Engineer: The target is the bacterial UPF0102 protein KDK51_09080: MNALGKQAEQEACRYLKKQGYQILAQNWRHHFGEIDIIAQDAQELVFVEVKSLTNSQTFDPMDHITHKKINTLRKLAQSYTSNLVKDIDQRIDIILVYCDTLPWRIDHFKDAIE

The starting antibody Fv, numbered sequentially along each chain, is: VH: QVQLQESGPGLVAPSQSLSITCTVSGFPLASYAMNWVRQPPGKGLEWLGMILTSGATFYNSALKSRLSISKDNSKSQVFLKMNSLHTDDTARYYCARISYMALKYWGQGTTVTVSS VL: DIVLTQSPASLSASVGETVTITCRASGNVRGLLAWYQQKQGKSPQLLVYYADNLVDGVPSRFSGSGSGTQYSLKINSLQPDDFGSYYCQHFRSNPTFGGGTKLEIK

Predicted starting complex, target first:
Amino acid sequence: MNALGKQAEQEACRYLKKQGYQILAQNWRHHFGEIDIIAQDAQELVFVEVKSLTNSQTFDPMDHITHKKINTLRKLAQSYTSNLVKDIDQRIDIILVYCDTLPWRIDHFKDAIE
Amino acid sequence: QVQLQESGPGLVAPSQSLSITCTVSGFPLASYAMNWVRQPPGKGLEWLGMILTSGATFYNSALKSRLSISKDNSKSQVFLKMNSLHTDDTARYYCARISYMALKYWGQGTTVTVSS
Amino acid sequence: DIVLTQSPASLSASVGETVTITCRASGNVRGLLAWYQQKQGKSPQLLVYYADNLVDGVPSRFSGSGSGTQYSLKINSLQPDDFGSYYCQHFRSNPTFGGGTKLEIK
């Protein structure tokens, strides 16, 4: 992950904390992939994909996300939750971080993947 | 339950402005991008624009000069304004919420007729 | 804006047939494509998102497929309730709609 991508993840974590989320893990790895951020939003477990973008003047919310990545995120979320003692509601969110503005703009898409 | 309800003027004269309000409930407006879509009688769906959680707005390129979208998160309301109306702006106007990077939830729409 | 071209514009088919509606994009939409059904006088209903993910509650006889610039919605074993209009929409950029396909049952 390049320096810009790492900064974007840090900004996403800062944004989520400001919104009241508890950060549980960053860059959580499994043998078939990784999740950028795992957080808790009240009673809900939230798996977050972070995308850094450099053109805030165009709407491009899913640049570089693929059908394979979506399926991998679902499998990773299921793998994480299968190790938990209790049933907990979960969702997968996408956070877009626009690095071409000051301050950096965050667009948060809750429930981006079913 | 997610609900969206459009409220508009019904009948508007040409050259005037259109203002439509979408009132939402069952979710915090601050957390979701909102879209406006219209459908002229007997014709297809036309995307008009959106407002993102950041407040950033994007518009259909052909209509951009006439459109303005804003919102008031504390009132759970999204606003569409369209200027310089023509008779071919007659349509049913919908608001819709993004889920799954698609328009999962739609209002019932409100019909606006532009006629003298 | 990316232009979506649906074909056919209208289609007549019999109950029990399999039909396919296509959506061609003027640029790569990277699977960020949704399909909607709209019955007369009603709001559109989401059927498929991310090209091939079926919304909960949509009958399994509906399926989406495609990648890049070419996408399809397939309806197996057509039922009378499937009469209506179908639209594709992309989310790669400004999320424009296709022109629609009117499905009429013979």

Analyst: All structures and outcomes here are computed, and none has been checked by experiment.

Engineer: What happens with heavy Y32F/T53R and light S93D/N94K?

Analyst: The variant ranks far worse than the starting design, which stays as the current lead. In the lead, heavy Y32 rests against target K110 and heavy T53 hydrogen-bonds to the backbone of target H108, while both light residues graze target F59. No reliable binding geometry emerges for the variant, so the cause is unclear.

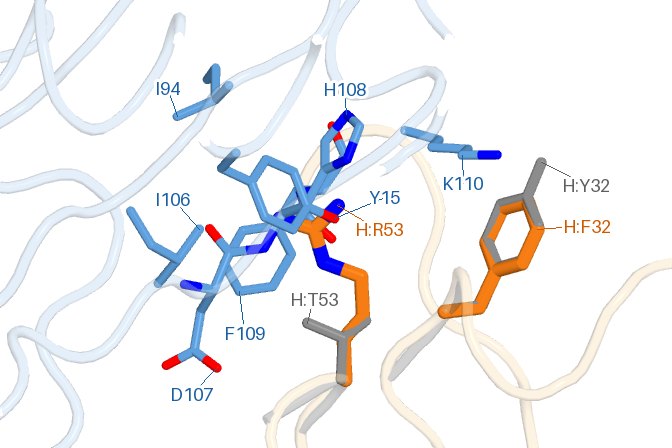
Heavy T53R/Y32F overlaid on the earlier pose near target H108 and K110, with old side chains gray, new ones orange and target residues blue. In every panel, a dashed line is a polar contact in that particular model; a bond that most other predictions lack is treated as absent in the text.

Engineer: And heavy S31D/F58Y?

Analyst: The calculation favors it, making it the current lead. In CDR-H1, heavy D31 turns a hydrogen bond with target K110 into a salt bridge. In CDR-H2, heavy Y58 keeps the ring packing on target T58 and F59, and its added hydroxyl allows hydrogen bonds to target R105 and the S56 backbone. Either replacement, or both, could explain the gain.

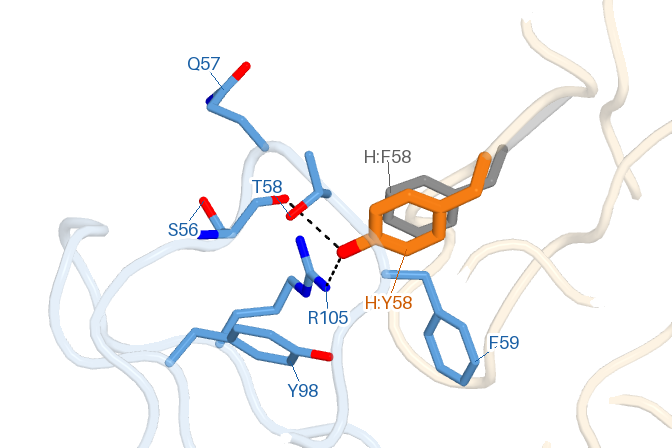
Heavy F58Y among target S56, T58, F59 and R105.

Engineer: How about heavy Y32N/S99Y/M101W with light Y50F?

Analyst: The predicted effect is strongly negative. In the lead, heavy M101 sits against target F109, and light Y50 covers target I70, A112 and I113 while hydrogen-bonding to the A112 backbone. Larger CDR-H3 side chains may crowd the interface, but the variant's placement is too uncertain to tell.

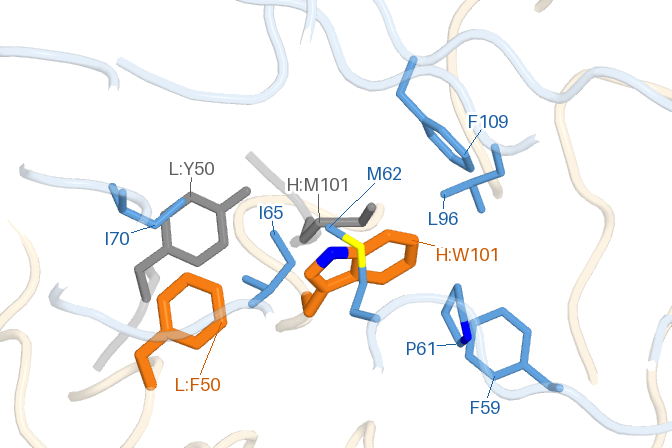
Heavy M101W and light Y50F near target P61, M62, I70 and F109.

Engineer: What does heavy S54Y/I98F do?

Analyst: It ranks far worse, with no dependable pose. The small heavy S54 hydrogen-bonds to target R105 and D107, and heavy I98 touches target F109. Aromatic rings may simply not fit one or both spots.

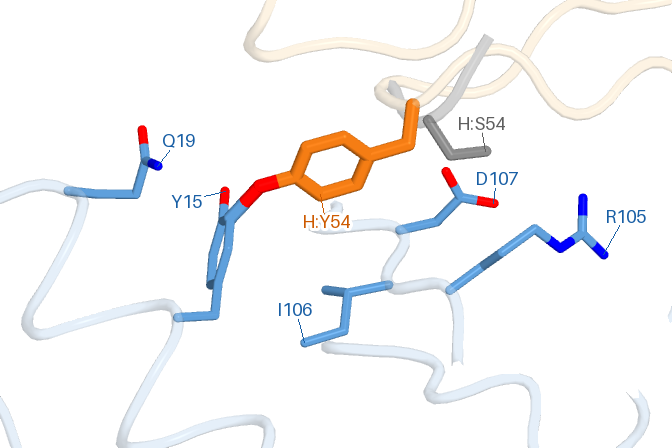
Heavy S54Y beside target R105, I106 and D107.

Engineer: What about heavy S99T with light N94P?

Analyst: This ranks better and becomes the current lead. Heavy T99 only brushes target D111, as serine did, and light P94 gives up a faint contact with target F59. The gains appear elsewhere: light S93 now hydrogen-bonds to the target F59 backbone, and light R30 to the target D63 backbone. Proline restricts backbone motion and may hold CDR-L3 in a useful shape, though its effect isn't isolated.

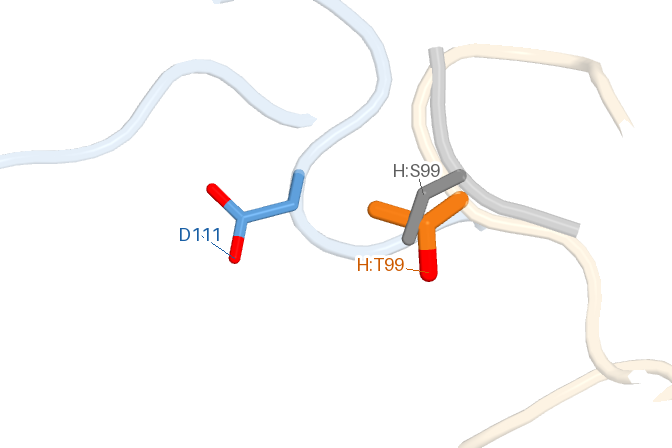
Heavy S99T next to target D111.

Engineer: And heavy Y32T with light D56Y?

Analyst: The calculation disfavors it. Light Y56 removes a negative charge near target E114 but finds no lasting contact, while heavy T32 loses tyrosine's packing on target K110. A ring can lie along lysine's hydrocarbon stem, and threonine is probably too short to do so.

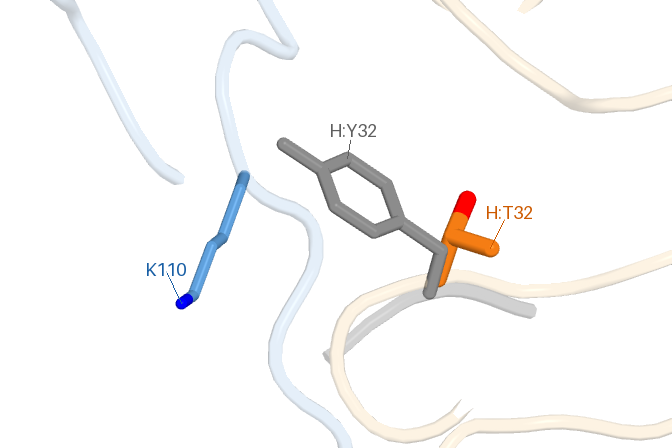
Heavy Y32T near target K110.

Engineer: How does heavy Y58R/Y100S/M101F with light S93R fare?

Analyst: It ranks far below the lead. The replacements hit well-connected residues: heavy Y58 and light S93 at target T58 and F59, heavy Y100 at target D111 and E114, and heavy M101 at target P61, F109 and A112. Arginine at heavy 58 might repel target R105, but the prediction settles on no clear arrangement.

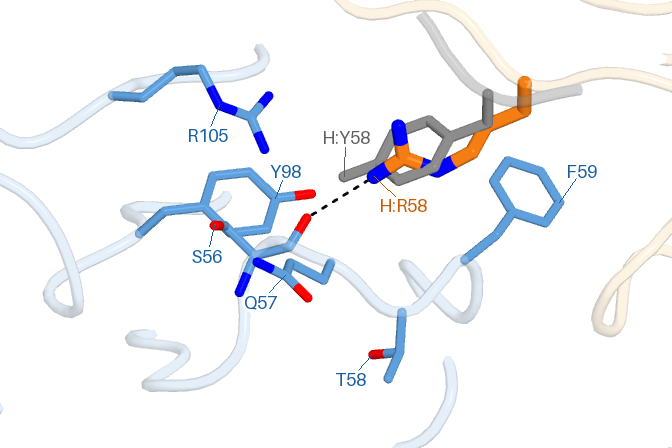
Heavy Y58R near target T58, F59 and R105.

Engineer: What about heavy D31L/L52Y/I98Y with light N53G?

Analyst: This is strongly disfavored and cannot be placed reliably. Leucine cannot keep heavy D31's salt bridge to target K110, and glycine lacks a side chain for light N53's hydrogen bond to target R74. The tyrosines also add bulk where heavy L52 and I98 meet target F59 and F109, so several causes are plausible.

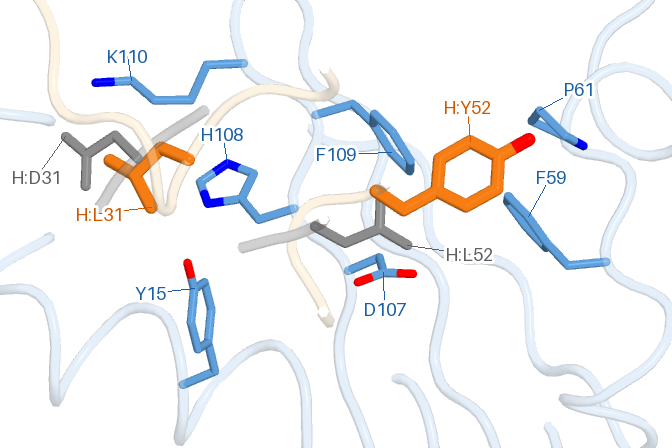
Heavy L52Y/D31L near target F59, D107, F109 and K110.

Engineer: And heavy L52T/Y58R/Y100D with light A51G?

Analyst: The predicted effect is large and negative, and the pose is unresolved. Heavy L52 and Y58 both cover target F59 in the lead, and their replacements offer less hydrophobic surface. Heavy D100 would also bring an acid toward target D111 and E114. None of these possibilities is tested alone.

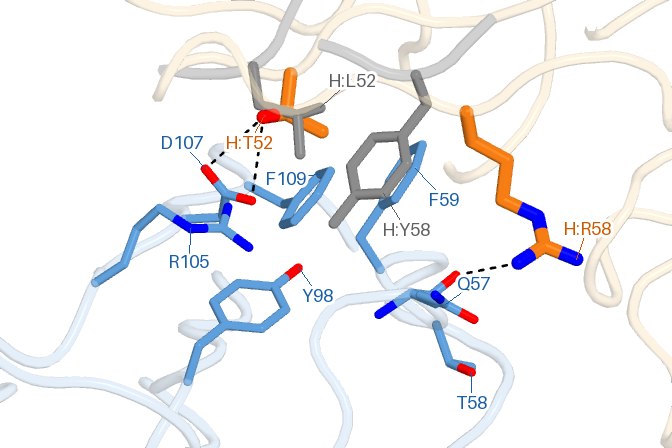
Heavy Y58R/L52T around target F59, R105 and D107.

Engineer: What comes of light G31S/L32N/N53S/F91M?

Analyst: The calculation favors this variant, which takes over as the current lead. Light S31 packs against target H67, where glycine had no steady contact. Light N32 still meets target M62, light S53 keeps the hydrogen bond to target R74, and light M91 stays marginal at target F59 and P61. Light R30 loses its bond to the target D63 backbone. The added H67 contact may help, but the credit belongs to the set.

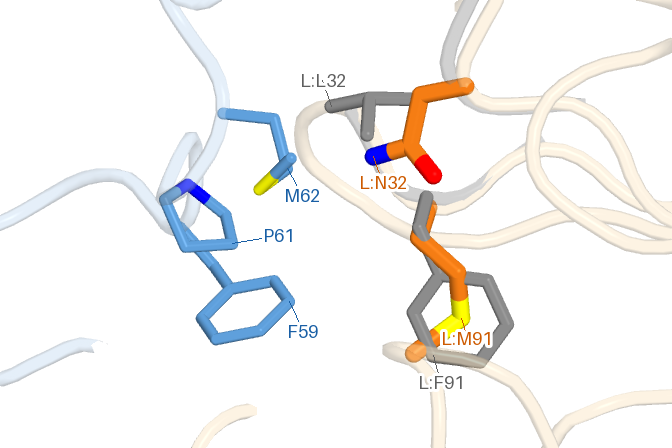
Light F91M/L32N near target F59, P61 and M62.

Engineer: How about heavy Y58E with light Y49N/R92T/P95L?

Analyst: It ranks worse. Heavy E58 loses tyrosine's hydrogen bonds and hardly reaches target T58 and F59. Light N49, in the framework, lets go of target E114, and light T92 cannot keep the salt bridge with target D60. Light L95 still packs on target F59, but the combined losses probably account for the drop.

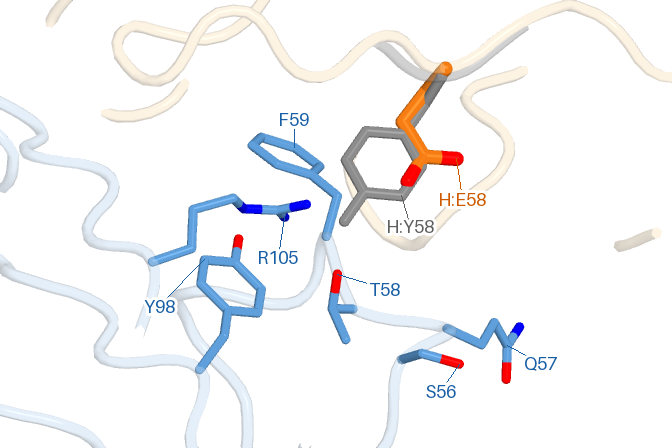
Heavy Y58E near target S56, T58, F59 and R105.

Engineer: And light S31L/S93I?

Analyst: The calculation strongly disfavors it. Light L31 still touches target H67, while light I93 packs on target F59 but loses serine's hydrogen bonding to that backbone and its contact with target T58. Heavy I98 also slips off target F109. A bulky, branched side chain may prevent CDR-L3's close approach, though light L31 could contribute.

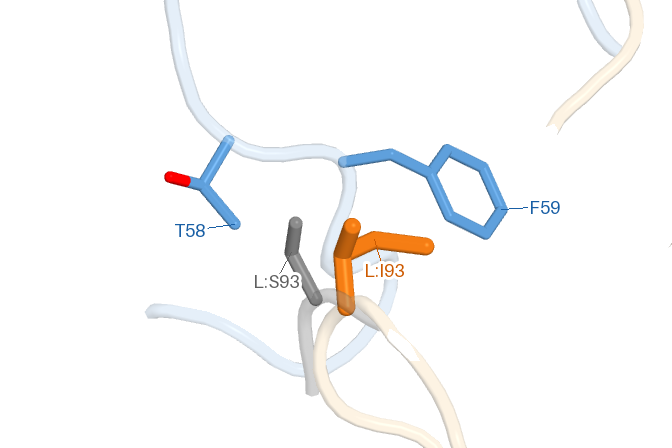
Light S93I beside target T58 and F59.

Engineer: What does heavy L52G/Y100W give?

Analyst: It ranks far worse. Heavy W100 keeps the backbone hydrogen bond with target D111 and the packing on target E114. Heavy G52, however, loses leucine's contacts with target F59 and F109 and only grazes target D107. A gap beside those aromatic rings is the likelier cause, although the replacements come together.

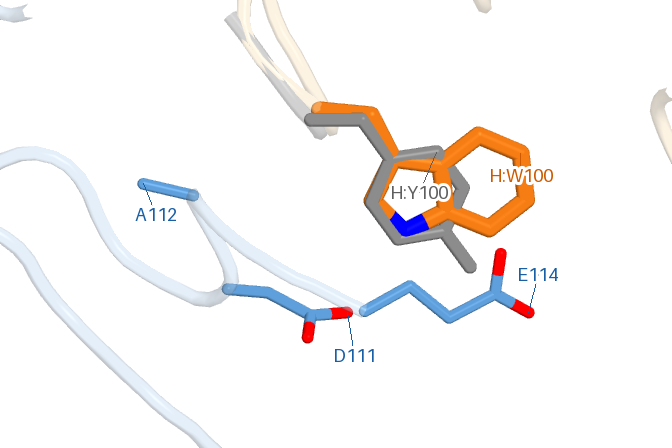
Heavy Y100W near target D111, A112 and E114.

Engineer: What about light S31N/Y50L?

Analyst: The ranking is essentially unchanged, so the lead stays. Light N31 loosens its contact with target H67. Light L50 keeps target I70 but loses M62, A112 and I113, along with the backbone hydrogen bond. Light R92 gains some packing on target D60, yet the contacts don't explain why so much loss is tolerated.

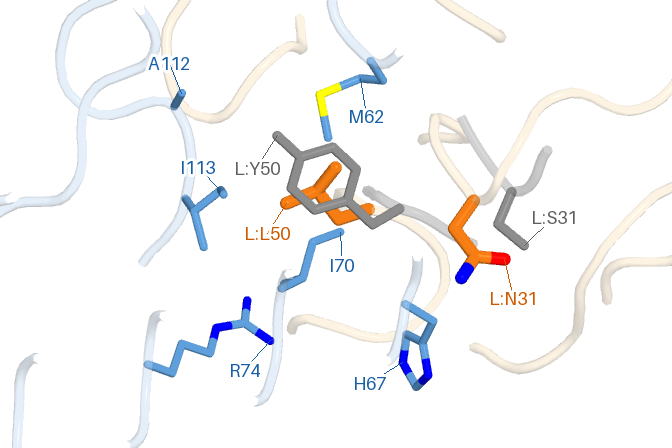
Light Y50L/S31N near target M62, H67, I70, A112 and I113.

Engineer: And heavy T53L with light D56Q?

Analyst: The predicted effect is sharply negative. Light Q56 just skims target E114, as aspartate did. Heavy L53 packs against target H108 but has no hydroxyl to hydrogen-bond with its backbone. Leaving that strand without its polar partner plausibly drives the drop.

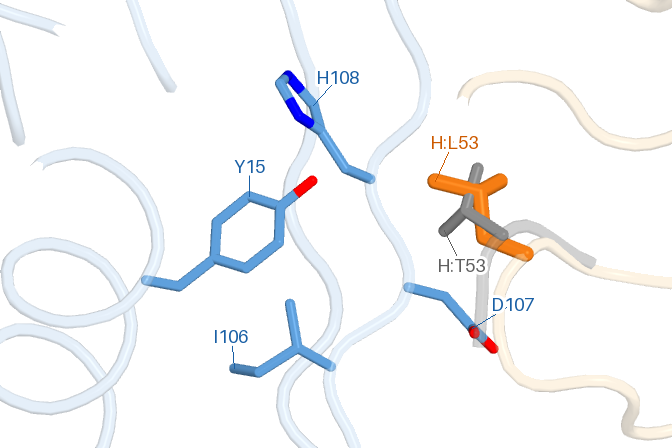
Heavy T53L beside target I106, D107 and H108.

Engineer: How does light A51T/D52N do?

Analyst: It ranks about level, and the lead is kept. Light N52 loses aspartate's hydrogen bond to target H67, and both new side chains merely brush that histidine. Light Y50 also releases target A112 and I113, suggesting that these CDR-L2 contacts are dispensable.

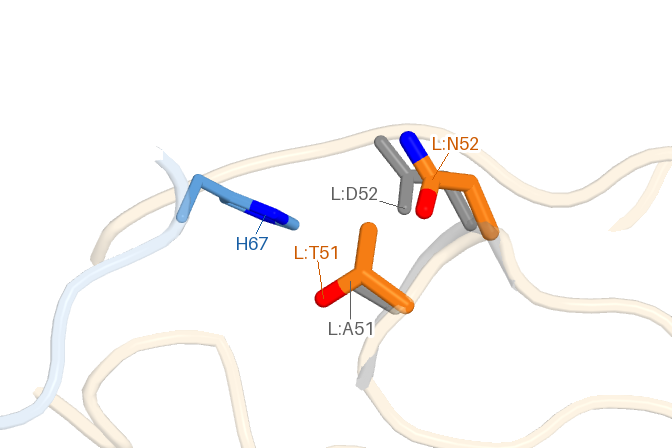
Light D52N/A51T near target H67.

Engineer: Which design is best overall?

Analyst: The current lead, which ranks far better than the start and has a confidently predicted interface. It carries heavy S31D/F58Y/S99T and light G31S/L32N/N53S/F91M/N94P: VH: QVQLQESGPGLVAPSQSLSITCTVSGFPLADYAMNWVRQPPGKGLEWLGMILTSGATYYNSALKSRLSISKDNSKSQVFLKMNSLHTDDTARYYCARITYMALKYWGQGTTVTVSS VL: DIVLTQSPASLSASVGETVTITCRASGNVRSNLAWYQQKQGKSPQLLVYYADSLVDGVPSRFSGSGSGTQYSLKINSLQPDDFGSYYCQHMRSPPTFGGGTKLEIK

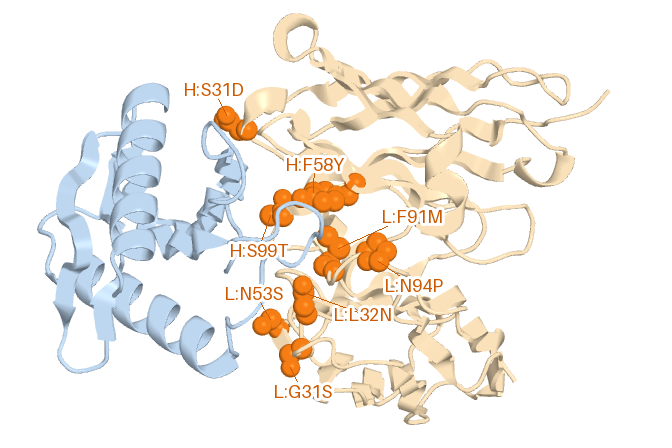
The final complex, with the target pale blue, the binder pale orange and side chains that differ from the start as orange spheres.

Engineer: So what does this target want from a binder?

Analyst: The predictions favor hydrophobic cover for target F59 and F109, supplied by heavy L52, I98 and M101, with tyrosine at heavy 58 combining packing and hydrogen bonding. They also favor small hydroxyl side chains close to the target's main chain: heavy T53 at target H108, heavy S54 at target D107 and light S93, followed by proline, at target F59.

Around these, the best model pairs opposite charges, heavy D31 with target K110 and light R30 and R92 with target D63 and D60. Tyrosines lie against target K110 from heavy 32, and against target E114 from heavy 100 and light 49. Light 50 to 52 appear more forgiving.

Since every variant combines replacements, the warnings are inferences. The predictions argue against bulky side chains at those small polar positions, shrinking heavy L52, enlarging heavy I98 or M101, and trading heavy Y58 for a charged residue.